Q: The target is cysteine dioxygenase from Paramecium, with this sequence: MHKLLKEVVKVYTQFQKLGPTYLDTFDNRAITEATFEAVKTKQLQEYIRKEFKPIGDVSMLPIHLEPEHRFTIAMFALRPGVRMPLHDHPNMFVLSHVMNGLGERESWDVDSIDHHQQIEFRKNKGDSRILKAIQHPKLQLKEGDNCYTTPNKCNLHKFSNIHESELFIFLDVILPHYNGVDRVINFYEPFSENQLELMGNPKTYQRHPIDVDDIREFIVQ

The starting design is a 63-residue minibinder: SSLKFEVDNPDSAIFILSPLGSFPPYFNGQKEEIKEYAKKVIEKHPDNEIIQRLAKEILEELE

The two are predicted to dock like this:
């Protein structure tokens, strides 16, 4: 964990100096290697065993919050068959490290002009609109695998648990974190082969949740 | 201190609230924990407009 925090702070310092475009080009191997080492530590494994109780469709466990709160490390677990909504990380870098199970990442790029419009769109809570997007090849992910997003590459993504019976568990290194101002999450739905619908009302998008009773019955089994 | 649900630090609260506010239906197994957390940070940070908005949106979605 200490090595990972040190590497993330180095990247954050350069981000502060150079801005979000630095996150598109920096060498992330040091963070990736430090993440792989951190997830093997007895300290983290013991913390996870004590604190992580993945009983819903998606569960989250915060792992580390910086005193200055410029980045975050959190764990997520998805139940079998669960698909997270397609969302973005505006002006952010996210490394995802798979700790358990079998998952799939679908990801898209939007034009840099459309990316700027997304940021202003969220601030103004505009109507839904159709955006041109380029889909990347789907990634099948298993324990030990990594993937990442940058401000301009794979920034729109979704994770799905494609296993019949195991949890899909991954650790995210999020740099910098959402701030509710210029780093605000947006949601999307596929519209056509090369187009996405940017959802105008997040509450409308979230109004059809998976039934709580079905979720609990599945976990017990 | 626990890293699970930080209440006192406003930047930590914004980080925790952001994904919770974005995915509340998907966090069904943590519904009561999320509601209690949102109420605590509303009380702790009365003058923080971002926390107030995010936490109140979560409470609305979970009702």
């Amino acid at each position: 964990m200490h090595k990972l925090l040190k590497e993330v702070v180095k990247v954050y310092t350069q981000f502060q100096k150079l801005g979000p475009t630095y996150l598109d080009t920096f060498d992330n191997r040091a963070i990736t290697e430090a993440t792989f080492e951190a997830v093997k530590t007895k300290q983290l494994q013991e913390y996870i065993r004590k604190e992580f109780k993945p009983i819903g469709d998606v569960s989250m466990l915060p792992i580390h919050l910086e005193p200055e709160h410029r980045f975050t490390i959190a764990m997520f677990a998805l139940r079998p068959g669960v698909r997270m909504p397609l969302h973005d990380h505006p002006n952010m870098f996210v490394l995802s490290h798979v700790m358990n199970g079998l998952g799939e990442r679908e990801s898209w790029d939007v034009d840099s002009i459309d990316h700027h419009q997304q940021i202003e769109f969220r601030k103004n809570k505009g109507d839904s609109r159709i955006l041109k997007a380029i889909q990347h090849p789907k990634l099948q992910l298993k324990e030990g695998d990594n993937c990442y997003t940058t401000p301009n590459k794979c920034n729109l993504h979704k994770f799905s648990n494609i296993h019949e019976s195991e949890l899909f568990i991954f650790l995210d290194v999020i740099l910098p974190h959402y701030n509710g101002v210029d780093r605000v999450i947006n949601f999307y739905e596929p519209f056509s082969e090369n187009q996405l619908e940017l959802m105008g009302n997040p509450k409308t998008y979230q109004r059809h949740p998976i039934d709580v009773d079905d979720i609990r019955e599945f976990i017990v089994q | 201190s626990s890293l699970k649900f930080e209440v006192d630090n406003p930047d930590s609260a914004i980080f925790i609230l952001s994904p919770l506010g974005s995915f509340p239906p998907y966090f069904n197994g943590q519904k009561e924990e999320i509601k209690e957390y949102a109420k605590k940070v509303i009380e702790k940070h009365p003058d923080n407009e971002i926390i107030q908005r995010l936490a109140k949106e979560i409470l609305e979605e979970l009702e």

A: All structures and binding effects discussed here are computed, and would take experiments to confirm.

Q: What does N9M/F27Q do to the binder?

A: Predicted affinity is lower. Both sit in loops: N9 hydrogen-bonds to target H69, while F27 rests against target V58, S59 and M60. Giving up a polar contact and an aromatic ring could each be costly, but the variant has no reliable pose, and the effects cannot be separated.

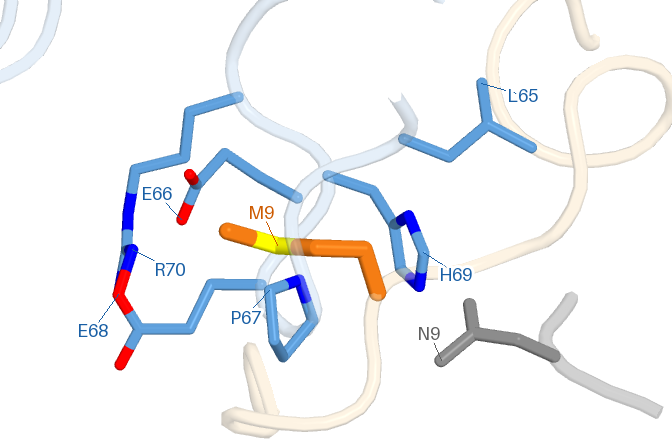
N9M overlaid on the earlier pose, with the old side chain gray, the new one orange and target residues, including P67 and H69, blue. Each close-up shows one of several predicted models, with close polar atoms joined by dashes; the discussion ignores those that don't recur across predictions.

Q: How about S18M/G29W?

A: It comes out behind in the prediction. S18, in helix 1, lies against target Y178, and loop residue G29 grazes target I55 and G56. The larger side chains may not fit, though the variant's placement is too uncertain to tell.

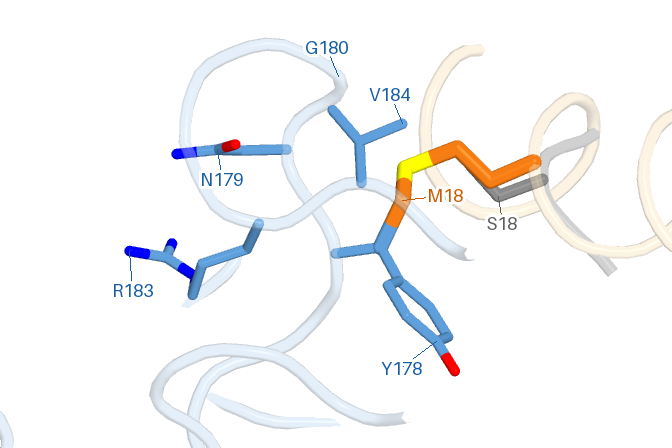
S18M with target Y178, N179 and G180.

Q: And G29T alone?

A: Predicted affinity is lower, with no dependable pose. Since glycine hardly contacts the target here, its value may lie in the backbone shapes it allows the loop.

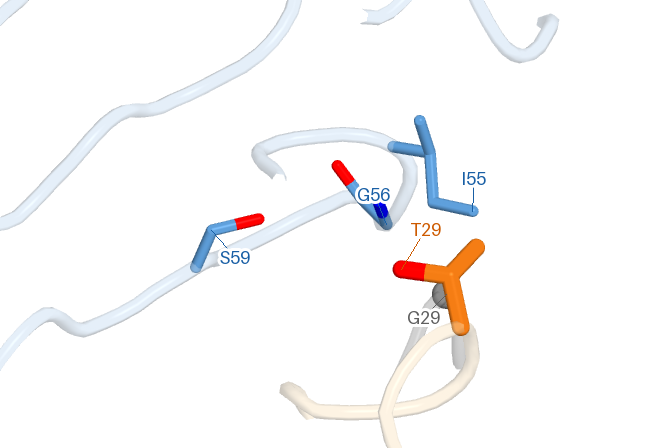
G29T with target I55, G56 and S59.

Q: What happens with L3S?

A: This variant falls behind in the prediction. L3, in the N-terminal loop, only brushes target P62, H64 and L65. The serine variant cannot be placed reliably, and those light contacts do not explain why.

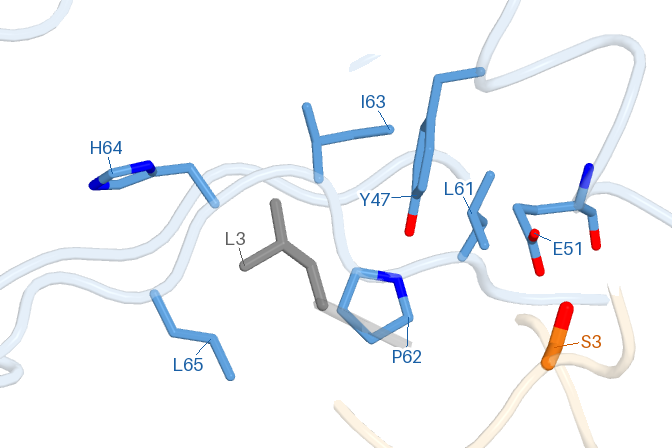
L3S overlaid on the earlier pose, with target P62, H64 and L65.

Q: What about Y26M/Q30H/I50K/R53Y?

A: Predicted affinity is lower. Y26, in helix 1, pairs its backbone with target V58 and touches target P85. Q30 in the loop and R53 in helix 3 hydrogen-bond to the target backbone at M60 and G180, respectively, while binder I50 skims target N179 to V181. With no trustworthy pose afterward, no single mutation can be blamed.

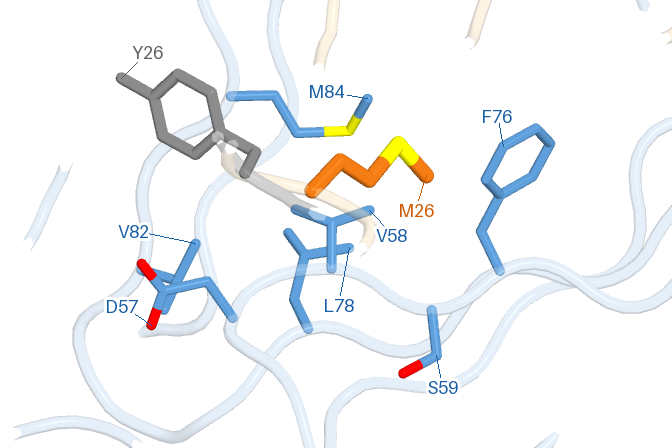
Y26M overlaid on the earlier pose, with target D57, V58 and V82.

Q: How does G29V fare?

A: It comes out behind in the prediction, so the start remains the working design. As with threonine, no clear pose emerges. All the replacements tried here restrict the backbone, consistent with a loop that needs glycine's freedom.

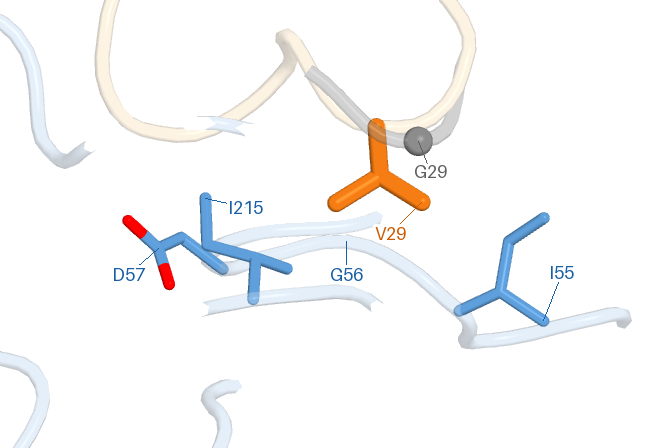
G29V overlaid on the earlier pose, with target I55, G56 and D57.

Q: What does P19I/Y26Q do?

A: Predicted affinity is much higher, and this becomes the working design. In helix 1, P19 touches only target M60, whereas I19 also reaches target F76 and Y178. Q26 loses the contact with target P85, but its backbone bonds to target D57 as well as V58. Isoleucine plausibly fills a hydrophobic patch and suits a helix better than proline, although neither mutation is tested alone.

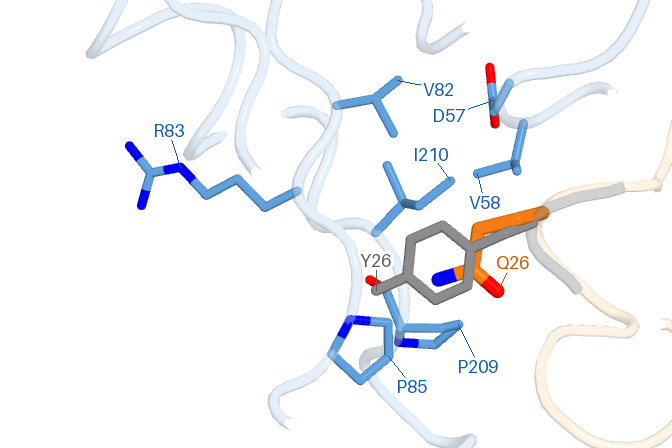
Y26Q with target D57, V58 and P85.

Q: And D11G?

A: That puts the variant behind in the prediction. D11, in helix 1, forms a salt bridge with target R70, while glycine merely grazes target H177. The lost charge pair is a likely cause, and glycine may also loosen the helix.

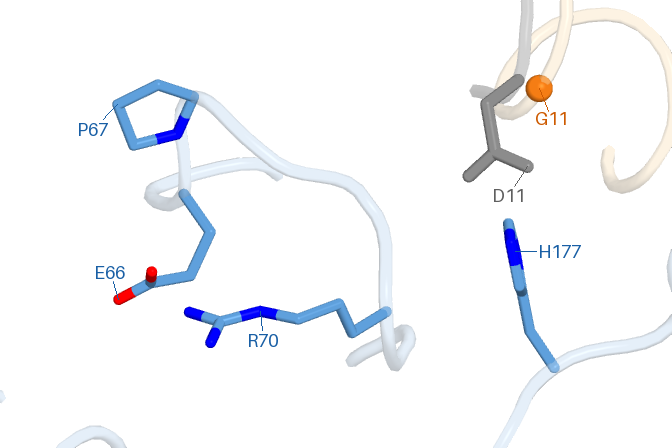
D11G with target R70 and H177.

Q: What comes of G21L?

A: Predicted affinity is much lower. G21, in helix 1, has no lasting target contact, and leucine only brushes target F187. The contacts do not account for so large a drop.

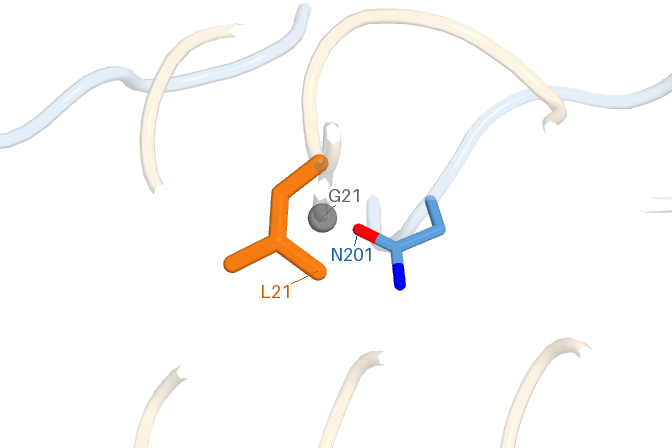
G21L with target N201.

Q: How about E6D/D8K/D11G/Q26Y?

A: It comes out ahead in the prediction, and all four mutations enter the working design. The restored Y26 keeps the backbone bonds to target D57 and V58, nestles against target V58, V82, P85 and Y205, and hydrogen-bonds to the target backbone at R83 and Q206. Loop residues D6 and K8 make no steady contact, and G11 gives up the salt bridge. Tyrosine is the likeliest contributor, since D11G alone is unfavorable, but that remains an inference.

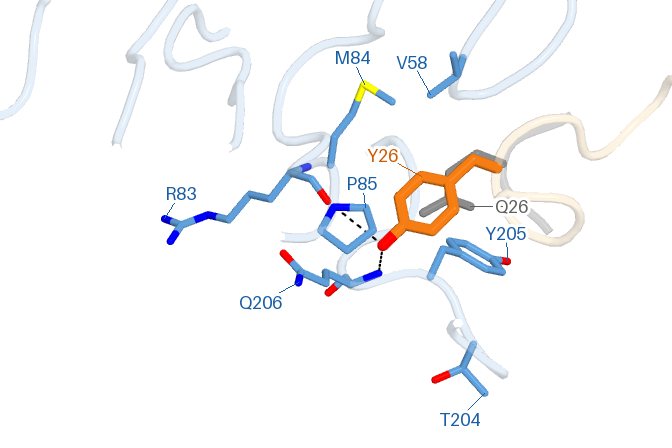
Q26Y with target V58, R83, P85, Y205 and Q206.

Q: What does F27I change?

A: Predicted affinity is far lower. F27 covers target V58 and S59, while isoleucine retains only V58. Other contacts shift too, with binder I16 leaving target P62 and binder F23 leaving target H87. A broad ring may seat this loop on the target strand better than a branched side chain.

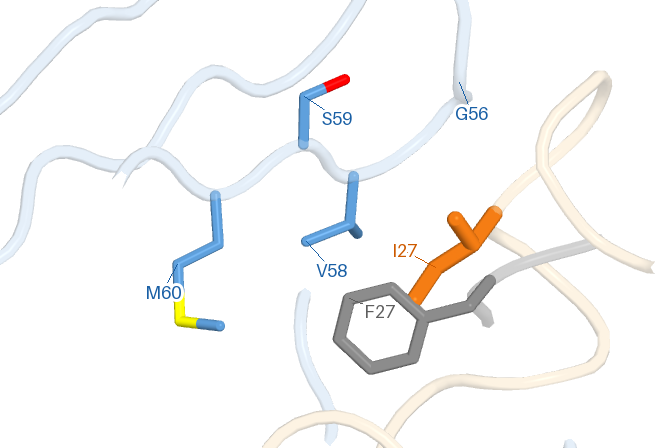
F27I with target V58, S59 and M60.

Q: And F23Y/Y26F?

A: The pair comes out behind in the prediction. F23, in helix 1, sits among target M84, P85, H87 and F187, but Y23 touches target P202 instead. F26 loses the tyrosine's hydrogen bonds and lies against target V58, S59, M60 and F76, while binder P25 takes over the backbone bond to target V58. The segment appears to slip, perhaps because the site around F23 accommodates a hydroxyl poorly.

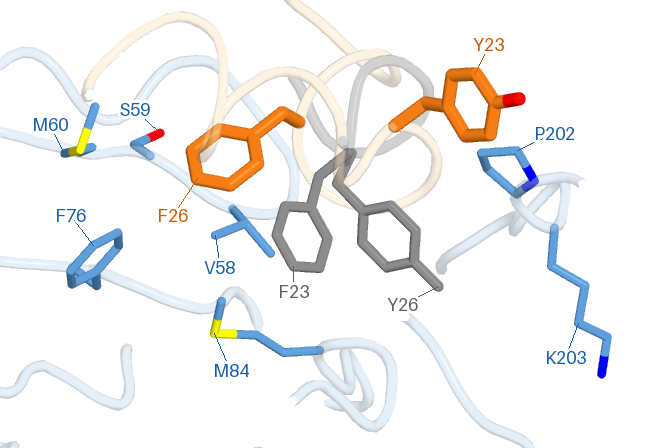
F23Y/Y26F with target V58, M60, F76, M84 and P202.

Q: What about Y26F by itself?

A: It lands far behind the working design in the prediction. Without the hydroxyl, the bonds to target R83 and Q206 disappear, as does the backbone bond to target D57. The ring trades target V82, P85 and Y205 for F76 and M84, suggesting that the hydroxyl helps position it.

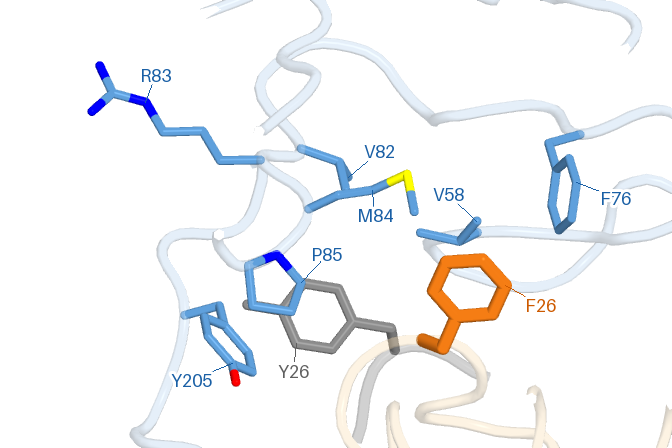
Y26F with target V58, F76, R83 and M84.

Q: How does N28H do?

A: Predicted affinity is lower. Loop residue N28 hydrogen-bonds to both the backbone and side chain of target D57. Histidine only skims that area, so the compact amide probably offers the better bonding geometry.

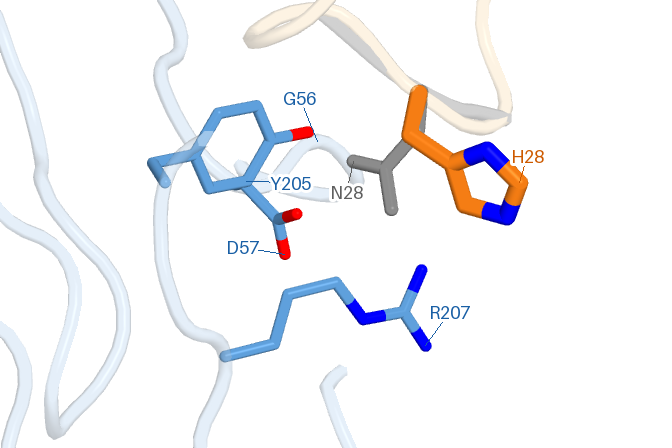
N28H with target G56, D57 and R207.

Q: What happens with S18F/R53H?

A: It comes out far behind in the prediction, without a reliable pose. In the working design, S18 lightly touches target Y178, G180 and I185, and R53 bonds to the backbone of target G180. Phenylalanine may crowd the site and histidine may lack arginine's reach, but neither position is ever changed alone.

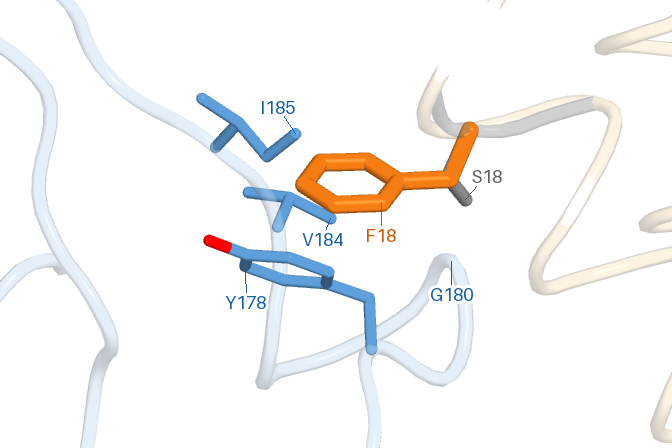
S18F overlaid on the earlier pose, with target Y178, G180 and I185.

Q: And G11E/I19F?

A: Predicted affinity is much lower, even though E11 restores a salt bridge to target R70. F19 keeps target Y178 and gains F76 and I185, but loses M60. Binder F5 also loses target M60, and binder I16 loses target P62. The bigger ring may displace the helix, though the glutamate could share responsibility.

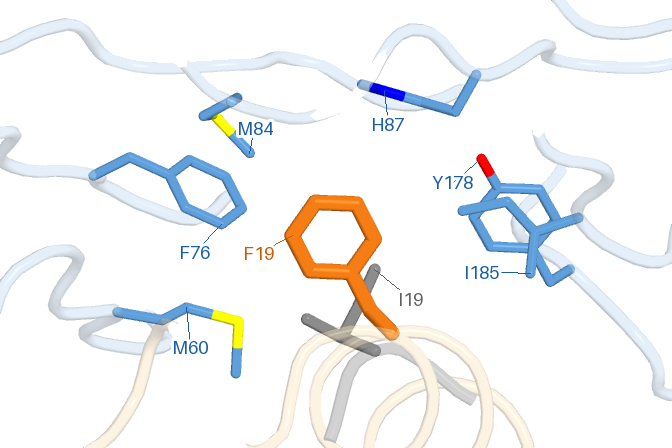
I19F with target M60, F76, Y178 and I185.

Q: What does P24L do?

A: Predicted affinity is higher, so L24 joins the working design. Neither residue makes steady target contact from this spot in helix 1, although binder F27 gains a contact with target M60. The effect is probably indirect, perhaps through a more regular helix once proline is gone.

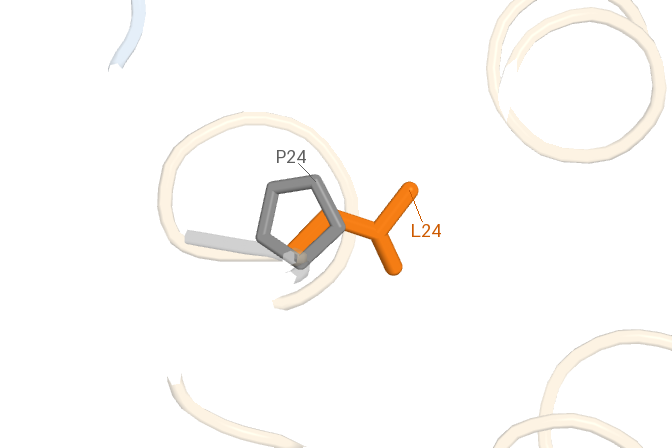
P24L, with no target residue near enough to draw.

Q: Which design is best overall?

A: The one carrying E6D/D8K/D11G/P19I/P24L, with tyrosine back at position 26. Its predicted affinity is much higher than the start's, and its interface is modelled with confidence. Its sequence is: SSLKFDVKNPGSAIFILSILGSFLPYFNGQKEEIKEYAKKVIEKHPDNEIIQRLAKEILEELE

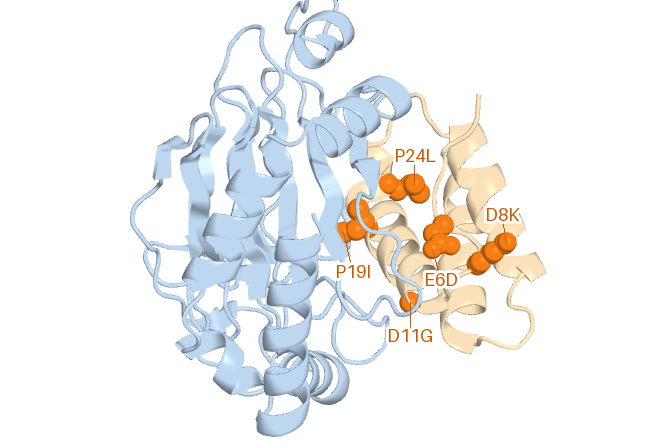
The final complex, with the target pale blue, the binder pale orange and side chains that differ from the start as orange spheres.

Q: So what does this target want from a binder?

A: The predictions favor a hydrophobic face on helix 1: F15 against target T72, I174, H177 and Y178, a branched aliphatic I19 against target M60 and Y178, and F23 against target M84, P85, H87 and F187. Along target D57 to M60, they favor tyrosine at binder position 26 with its backbone pairing, phenylalanine at 27 and asparagine's amide at 28. Binder R53 adds a bond to target G180.

Away from the main contacts, they prefer leucine to proline at binder position 24, and glycine at 21 and 29. They disfavor swapping Y26 for phenylalanine, removing the ring at 27, or dropping the salt bridge at 11 on its own. Extra bulk at 18 or 19 and a hydroxyl at 23 also look unfavorable, though that evidence comes only from combined mutations.